Designing a minibinder against a DUF6285 domain-containing protein

The target was a DUF6285 domain-containing protein from Pseudomonadota.

Target sequence: MQDRPAPDALLDIVEEFLRSRVLPETSGHTAFHLRVAINVLALVRREITLAPGLESDERDRLIALIGGDADTVALNAALCDAIADGRLDSEDKTLHAHLWQTTLEKMAVDQPRYAAFVEEISASPR

Starting binder: MSLFSKKKISKKEREEIIKKFEKQIEKTKKEIEKNPDDKLLKVVLQQREKFLNPPLLFIKIFSGTKEEINFLKEFTKEQDKEFDKLLN

This is the structural model for those sequences.
Amino acid sequence: MQDRPAPDALLDIVEEFLRSRVLPETSGHTAFHLRVAINVLALVRREITLAPGLESDERDRLIALIGGDADTVALNAALCDAIADGRLDSEDKTLHAHLWQTTLEKMAVDQPRYAAFVEEISASPR
Amino acid sequence: MSLFSKKKISKKEREEIIKKFEKQIEKTKKEIEKNPDDKLLKVVLQQREKFLNPPLLFIKIFSGTKEEINFLKEFTKEQDKEFDKLLN
């Protein structure tokens, strides 16, 4: 194969090397900042893996709620305006479901230990 | 589960949770300000702030069910502990 591994796979490889081979050889302030650095790499990996699909899904829900043809930043600004202006009821069930789903998705990017828990909730047990 | 998930939290409970999340966000902003030249730490603290904003916005817009609020509290609880360990 002539293509490079995907960027998230490369980050996973580097993270494992740093965690398993380098971190045990460090101490004190250096070990602290190495753990922080590994955390940042994992964050970038999760962002690359998850964010495109999550952003596309978020955009689709926003368009269904408030209409328009804009990027997610503009649509979220319009959503905030609609709520503030009373054009969209804060008790609207579709708005509730959208914000709940968005909340879970954004939190999942930051917390890998809860990814399975988030997936279980998203599978919609009734 | 569905038997308990439909009951909304009280206005007082909602206000208390909002204040808790706002305090943690403000604490994080202050730590960023204390460490302006530590770029790695700043990224982690900014991500903590990003992690706390979605549940805060959700709670501010809705009176959320007890189940939803308890889930958000549990989900953020571990990160609150990790944040405190990071700073101490």
């Amino acid at each position: 194969m002539q293509d490079r591994p995907a960027p998230d796979a490369l980050l996973d490889i580097v993270e494992e090397f740093l965690r398993s081979r380098v971190l045990p050889e460090t101490s004190g302030h250096t070990a602290f900042h190495l753990r922080v650095a590994i955390n940042v790499l994992a964050l970038v990996r999760r962002e690359i893996t998850l964010a495109p699909g999550l952003e596309s899904d978020e955009r689709d829900r926003l368009i269904a709620l408030i209409g328009g043809d804009a990027d997610t930043v503009a649509l979220n600004a319009a959503l905030c305006d609609a709520i503030a202006d009373g054009r969209l009821d804060s008790e609207d069930k579709t708005l509730h479901a959208h914000l709940w789903q968005t909340t879970l998705e954004k939190m999942a990017v930051d917390q890998p230990r809860y990814a399975a828990f988030v997936e279980e909730i998203s599978a919609s047990p009734r | 589960m569905s038997l308990f998930s439909k009951k909304k939290i009280s206005k007082k409970e909602r206000e208390e949770i909002i204040k808790k999340f706002e305090k943690q966000i403000e604490k994080t902003k202050k730590e960023i300000e204390k460490n302006p030249d530590d770029k790695l730490l700043k990224v982690v603290l900014q991500q903590r702030e990003k992690f706390l904003n979605p549940p805060l916005l959700f709670i501010k817009i809705f009176s959320g069910t007890k189940e939803e609020i308890n889930f958000l509290k549990e989900f953020t609880k571990e990160q609150d502990k990790e944040f405190d360990k990071l700073l101490n």

All structures and binding changes described here were predicted by computation, and none was measured.

The first variant, E82D in the binder's third helix, came out about level with the starting design in the prediction. E82 had only grazed the target's R113, while the shorter aspartate hydrogen-bonded to Q111. Either acid appeared to suit this polar loop, and the starting design remained the incumbent.

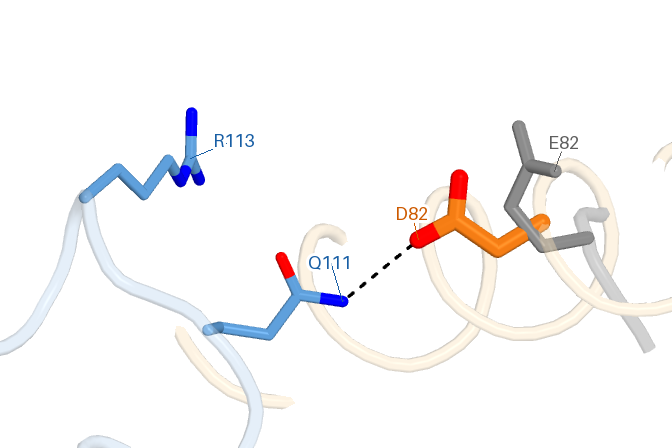
E82D near target Q111 and R113, with the old side chain gray, the new one orange and target residues blue. These views use one predicted model apiece and draw its polar contacts as dashes; the text counts only contacts that most of the models share.

L72E, in the same helix, underperformed badly in silico. L72 had rested against the target's W100 and M107, and with glutamate there the complex could not be placed reliably. Burying a charge against these nonpolar side chains was probably too costly.

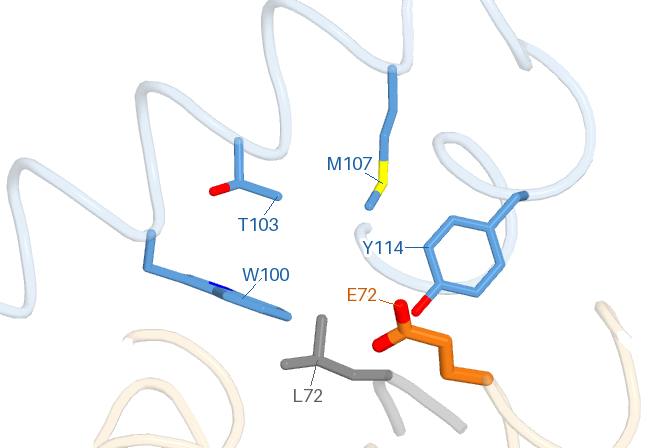
L72E with target W100, T103, M107 and Y114.

With L40V, in the binder's second helix, the modelled interface was essentially unchanged. Leucine had touched the target's V36 and A37, whereas valine reached only V36, suggesting that the A37 contact mattered little. The swap was not kept.

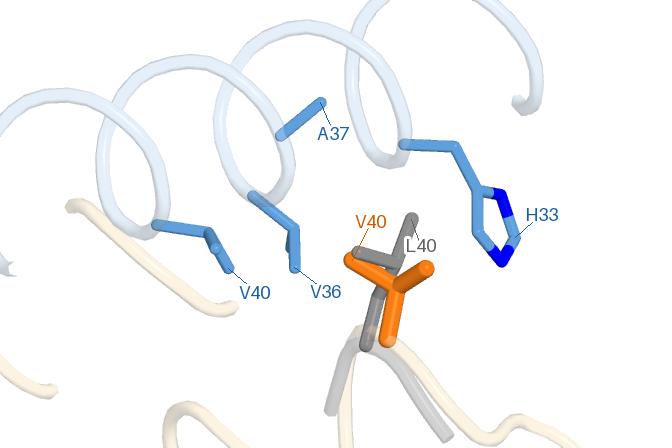
L40V with target H33, V36, A37 and V40.

F75V, in the third helix, came out ahead in the prediction and became the incumbent. Valine retained phenylalanine's contacts with the target's M107 and Y114 but gave up Q111, and binder L86 gained a contact with target N39. The smaller side chain may have let the helix settle differently in this design.

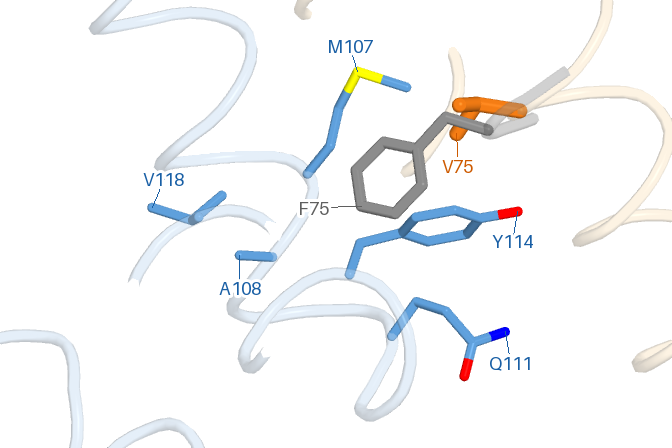
F75V with target M107, A108, Q111, Y114 and V118.

The modelled interface deteriorated with F51M, in the second helix. Methionine touched the target's M107 and D110 just as phenylalanine had, although binder L87 lost contact with target F32. A flexible chain may have filled the site less well than a flat ring.

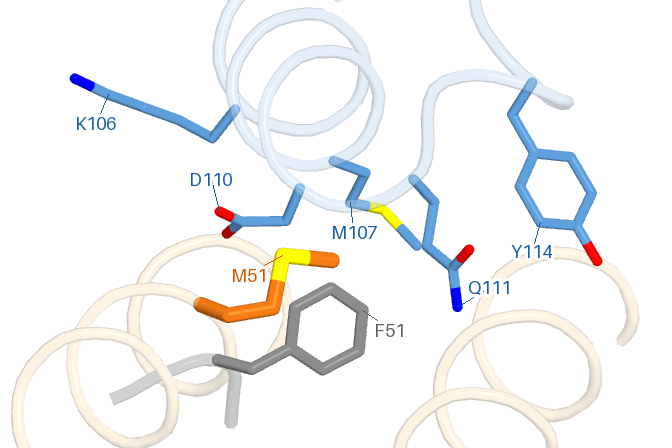
F51M with target K106, M107, D110, Q111 and Y114.

L86I, near the end of the third helix, outperformed the incumbent in silico and was carried forward with F75V. Isoleucine kept leucine's contacts with the target's R35, V36 and N39 and added a backbone hydrogen bond to R35. Binder Q47 gained a hydrogen bond to target N39, while binder F51 moved off M107 and D110. Branching closer to the backbone may have seated this end more favorably.

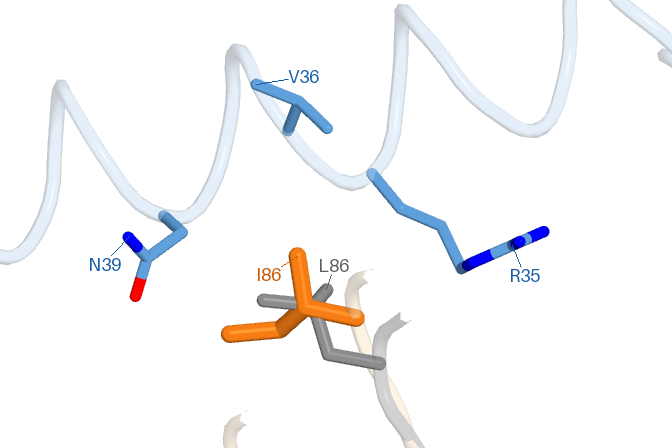
L86I with target R35, V36 and N39.

A variant combining F58W, Q79Y and N88R fell far behind in the prediction. In the second helix, W58 kept phenylalanine's contacts with the target's H96, L99 and W100 but lost T103. In the third, Y79 found no stable partner, where glutamine had touched Q111 and hydrogen-bonded to the M107 backbone. The terminal R88 turned a faint contact with target R35 into a backbone hydrogen bond. Binder K8 also lost its salt bridge to target E91. No single swap could be blamed.

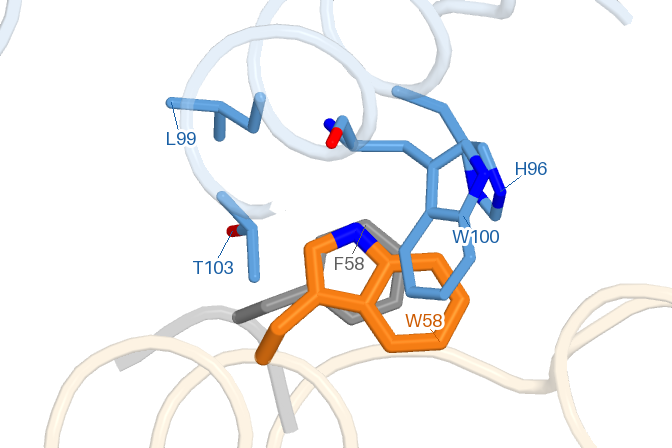
F58W with target H96, L99, W100 and T103.

F71S, in the third helix, made the modelled interface deteriorate sharply. The phenylalanine had nestled among the target's W100, L104, F117 and I121. Serine merely brushed V118 and I121, and the binder moved. A small polar side chain probably left this hydrophobic patch uncovered.

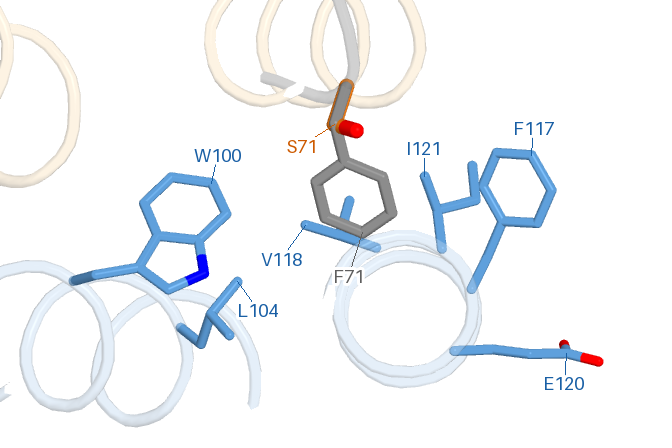
F71S with target W100, L104, F117, V118, E120 and I121.

F62L, in the second helix, performed much like the incumbent in silico and was not adopted. Leucine held on to the target's H96 and L99 but let go of S90 and L95, while binder F51 regained M107 and D110. An aromatic ring did not seem essential at 62.

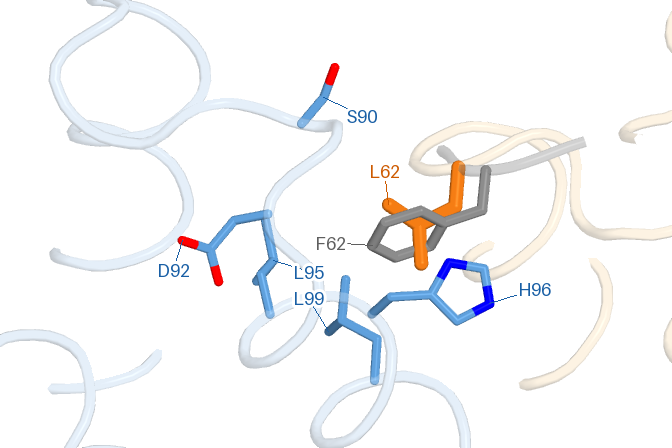
F62L with target S90, D92, L95, H96 and L99.

One helical turn earlier, F58L came out far behind in the prediction. Leucine still met the target's L99 and W100 but no longer reached H96 or T103. The binder shifted, and its P54 and P55 lost target T103 and M107, respectively. The phenyl ring's breadth probably helped hold this helix in place.

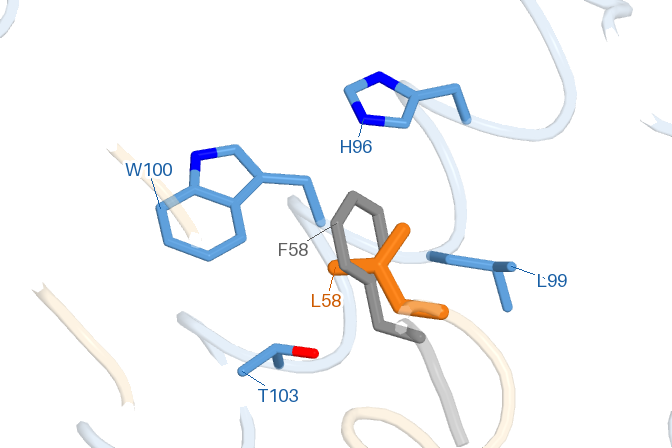
F58L with target H96, L99, W100 and T103.

Together, the second-helix swaps P55I, F58L and F62P underperformed by a wide margin in silico. I55 kept the target's T103 but lost M107, and L58 again touched only L99 and W100. P62 met S90 and E91, leaving L95, H96 and L99, and the binder changed position. A new proline can distort a helix, but F58L alone had already caused a large predicted loss.

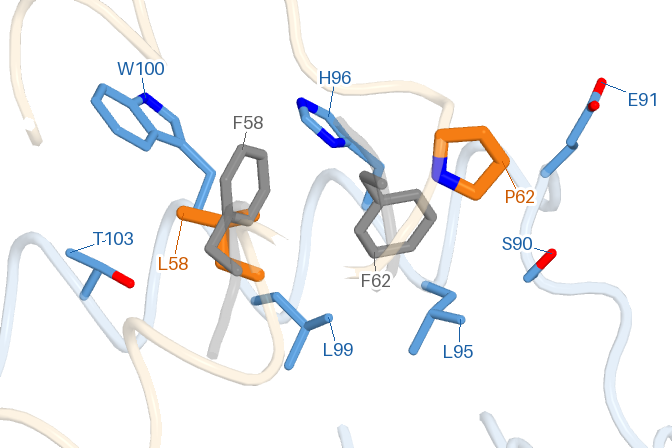
F58L and F62P with target S90, E91, L95, H96, L99, W100 and T103.

N88D, at the binder's C-terminus, came out behind in the prediction. Asparagine had hardly met the target's R35, whereas aspartate formed a backbone hydrogen bond to it, and binder E78 gained a salt bridge to target R113. These gains did not explain the decline.

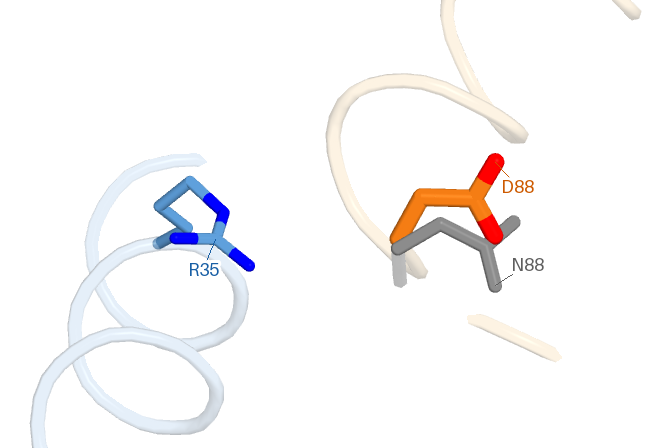
N88D with target R35.

The combination of L40I, F62T and F71L left the modelled interface about as good as before and was set aside. Of their predecessors' target contacts, I40 retained only V36 and T62 only H96. L71 kept W100, F117 and I121, exchanging L104 for V118. Unlike serine, leucine apparently covered enough of that patch, although the other swaps could have masked a cost.

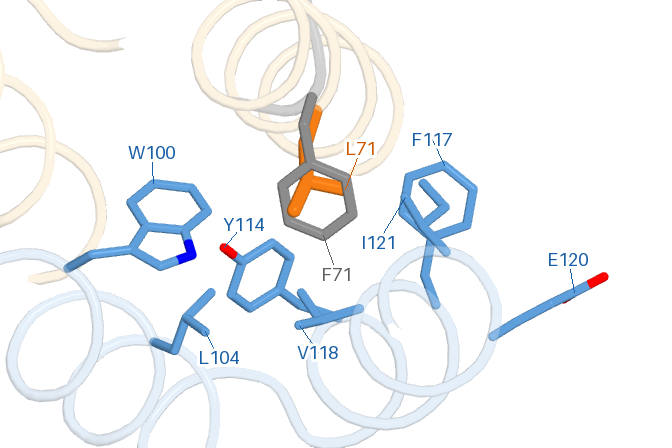
F71L with target W100, L104, Y114, F117, V118, E120 and I121.

V43M, in the second helix, underperformed in silico. Both side chains lay against the target's V40, so the extra length found no new partner, and binder L40 lost target V36. The compact valine may simply have fitted better.

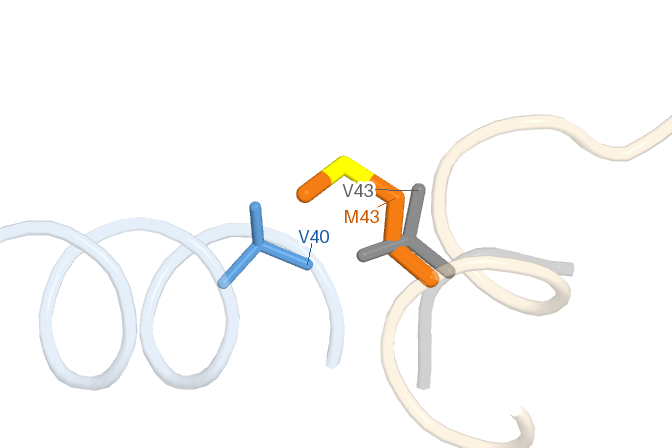
V43M with target V40.

With P54S, F62W and V75F together, the modelled interface improved, and this variant became the incumbent. In the second helix, S54 only skimmed the target's T103, K106 and M107, where proline had pressed against T103 and K106. W62 added E91 to phenylalanine's contacts with S90, L95, H96 and L99. The restored F75 touched M107 and F117, as valine had by then, and binder F51 gained target M107, D110 and Q111. Tryptophan's wider ring or the removal of a helical proline may have helped, but neither swap was tested alone.

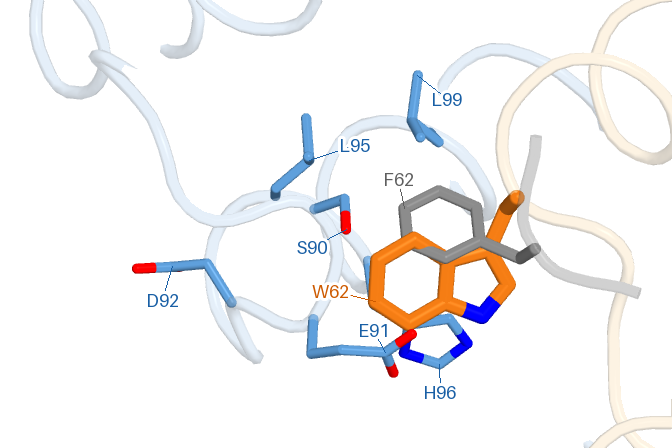
F62W with target S90, E91, D92, L95, H96 and L99.

E67R, in the third helix, trailed the incumbent by a long way in the prediction. Glutamate had no lasting target contact, and arginine just reached the target's S124. Binder F51 lost target Q111 and binder F83 lost target P112, but other contacts formed. The charge reversal may have mattered, since the contacts hardly accounted for so large a drop.

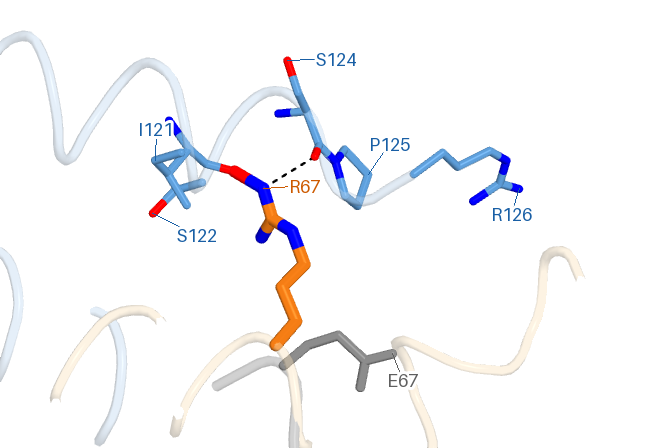
E67R with target I121, S122, S124, P125 and R126.

The modelled interface deteriorated greatly under E67M, E68K and E82R, all in the third helix. M67 picked up the target's P125. K68 stayed against W100 but lost glutamate's hydrogen bond to H96, and R82 traded contact with P112 and a salt bridge to R113 for a hydrogen bond to Q111. The binder also moved. Losing these acids was a plausible cause, though their individual effects could not be separated.

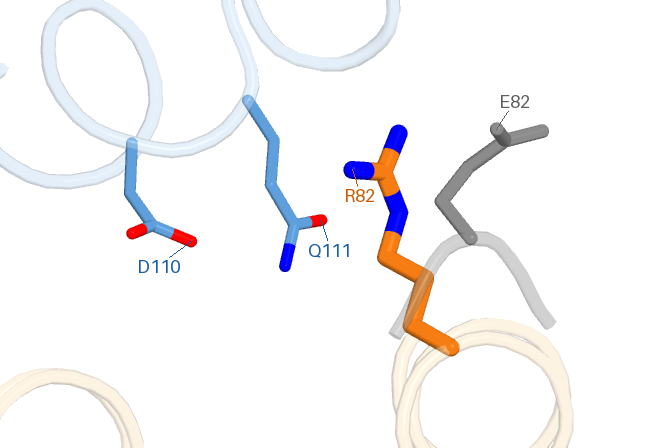
E82R with target D110 and Q111, the old binder laid onto the new pose.

F51N, in the second helix, underperformed heavily in silico. Phenylalanine had covered the target's M107, D110 and Q111, whereas asparagine met only D110, forming a hydrogen bond. Binder Q47 lost its hydrogen bonds to target N39 and the D110 backbone. The new polar contact apparently could not replace the ring.

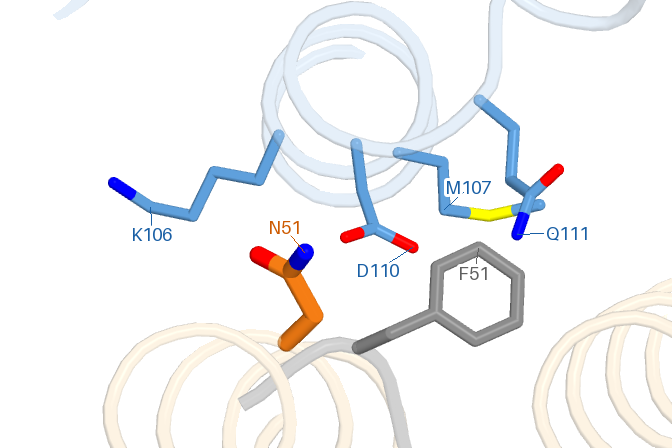
F51N with target K106, M107, D110 and Q111.

The best design overall came from the P54S, F62W and V75F variant. With position 75 back to phenylalanine, it differed from the start by P54S, F62W and L86I. It came out far ahead of the start in the prediction, with a confidently modelled interface.

Final binder: MSLFSKKKISKKEREEIIKKFEKQIEKTKKEIEKNPDDKLLKVVLQQREKFLNSPLLFIKIWSGTKEEINFLKEFTKEQDKEFDKILN

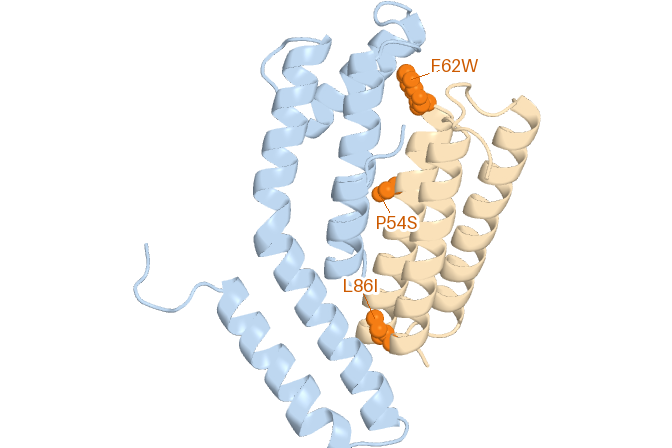
The whole final complex, with the target pale blue, the binder pale orange and side chains that differ from the start as orange spheres.

The predictions favored hydrophobic cover along the target helix running from H96 to M107. On the binder, that meant phenylalanine at 51 and 58, leucine at 72, and a large nonpolar side chain at 71. Position 62 tolerated several residues, with tryptophan in the best design, and the choice of valine or phenylalanine at 75 seemed to depend on the rest of the binder. Against the target's R35 to V40 stretch, they favored the branched V43 and I86.

Around this core, the favored design kept binder Q47 bonded to target N39 and D110, binder E68 to target H96, and binder E82 paired with target R113. The predictions argued against the polar swaps tried at 51, 71 and 72, leucine at 58, methionine at 43 or 51, aspartate at 88, and replacing the third helix's acids with basic residues, most clearly at 67.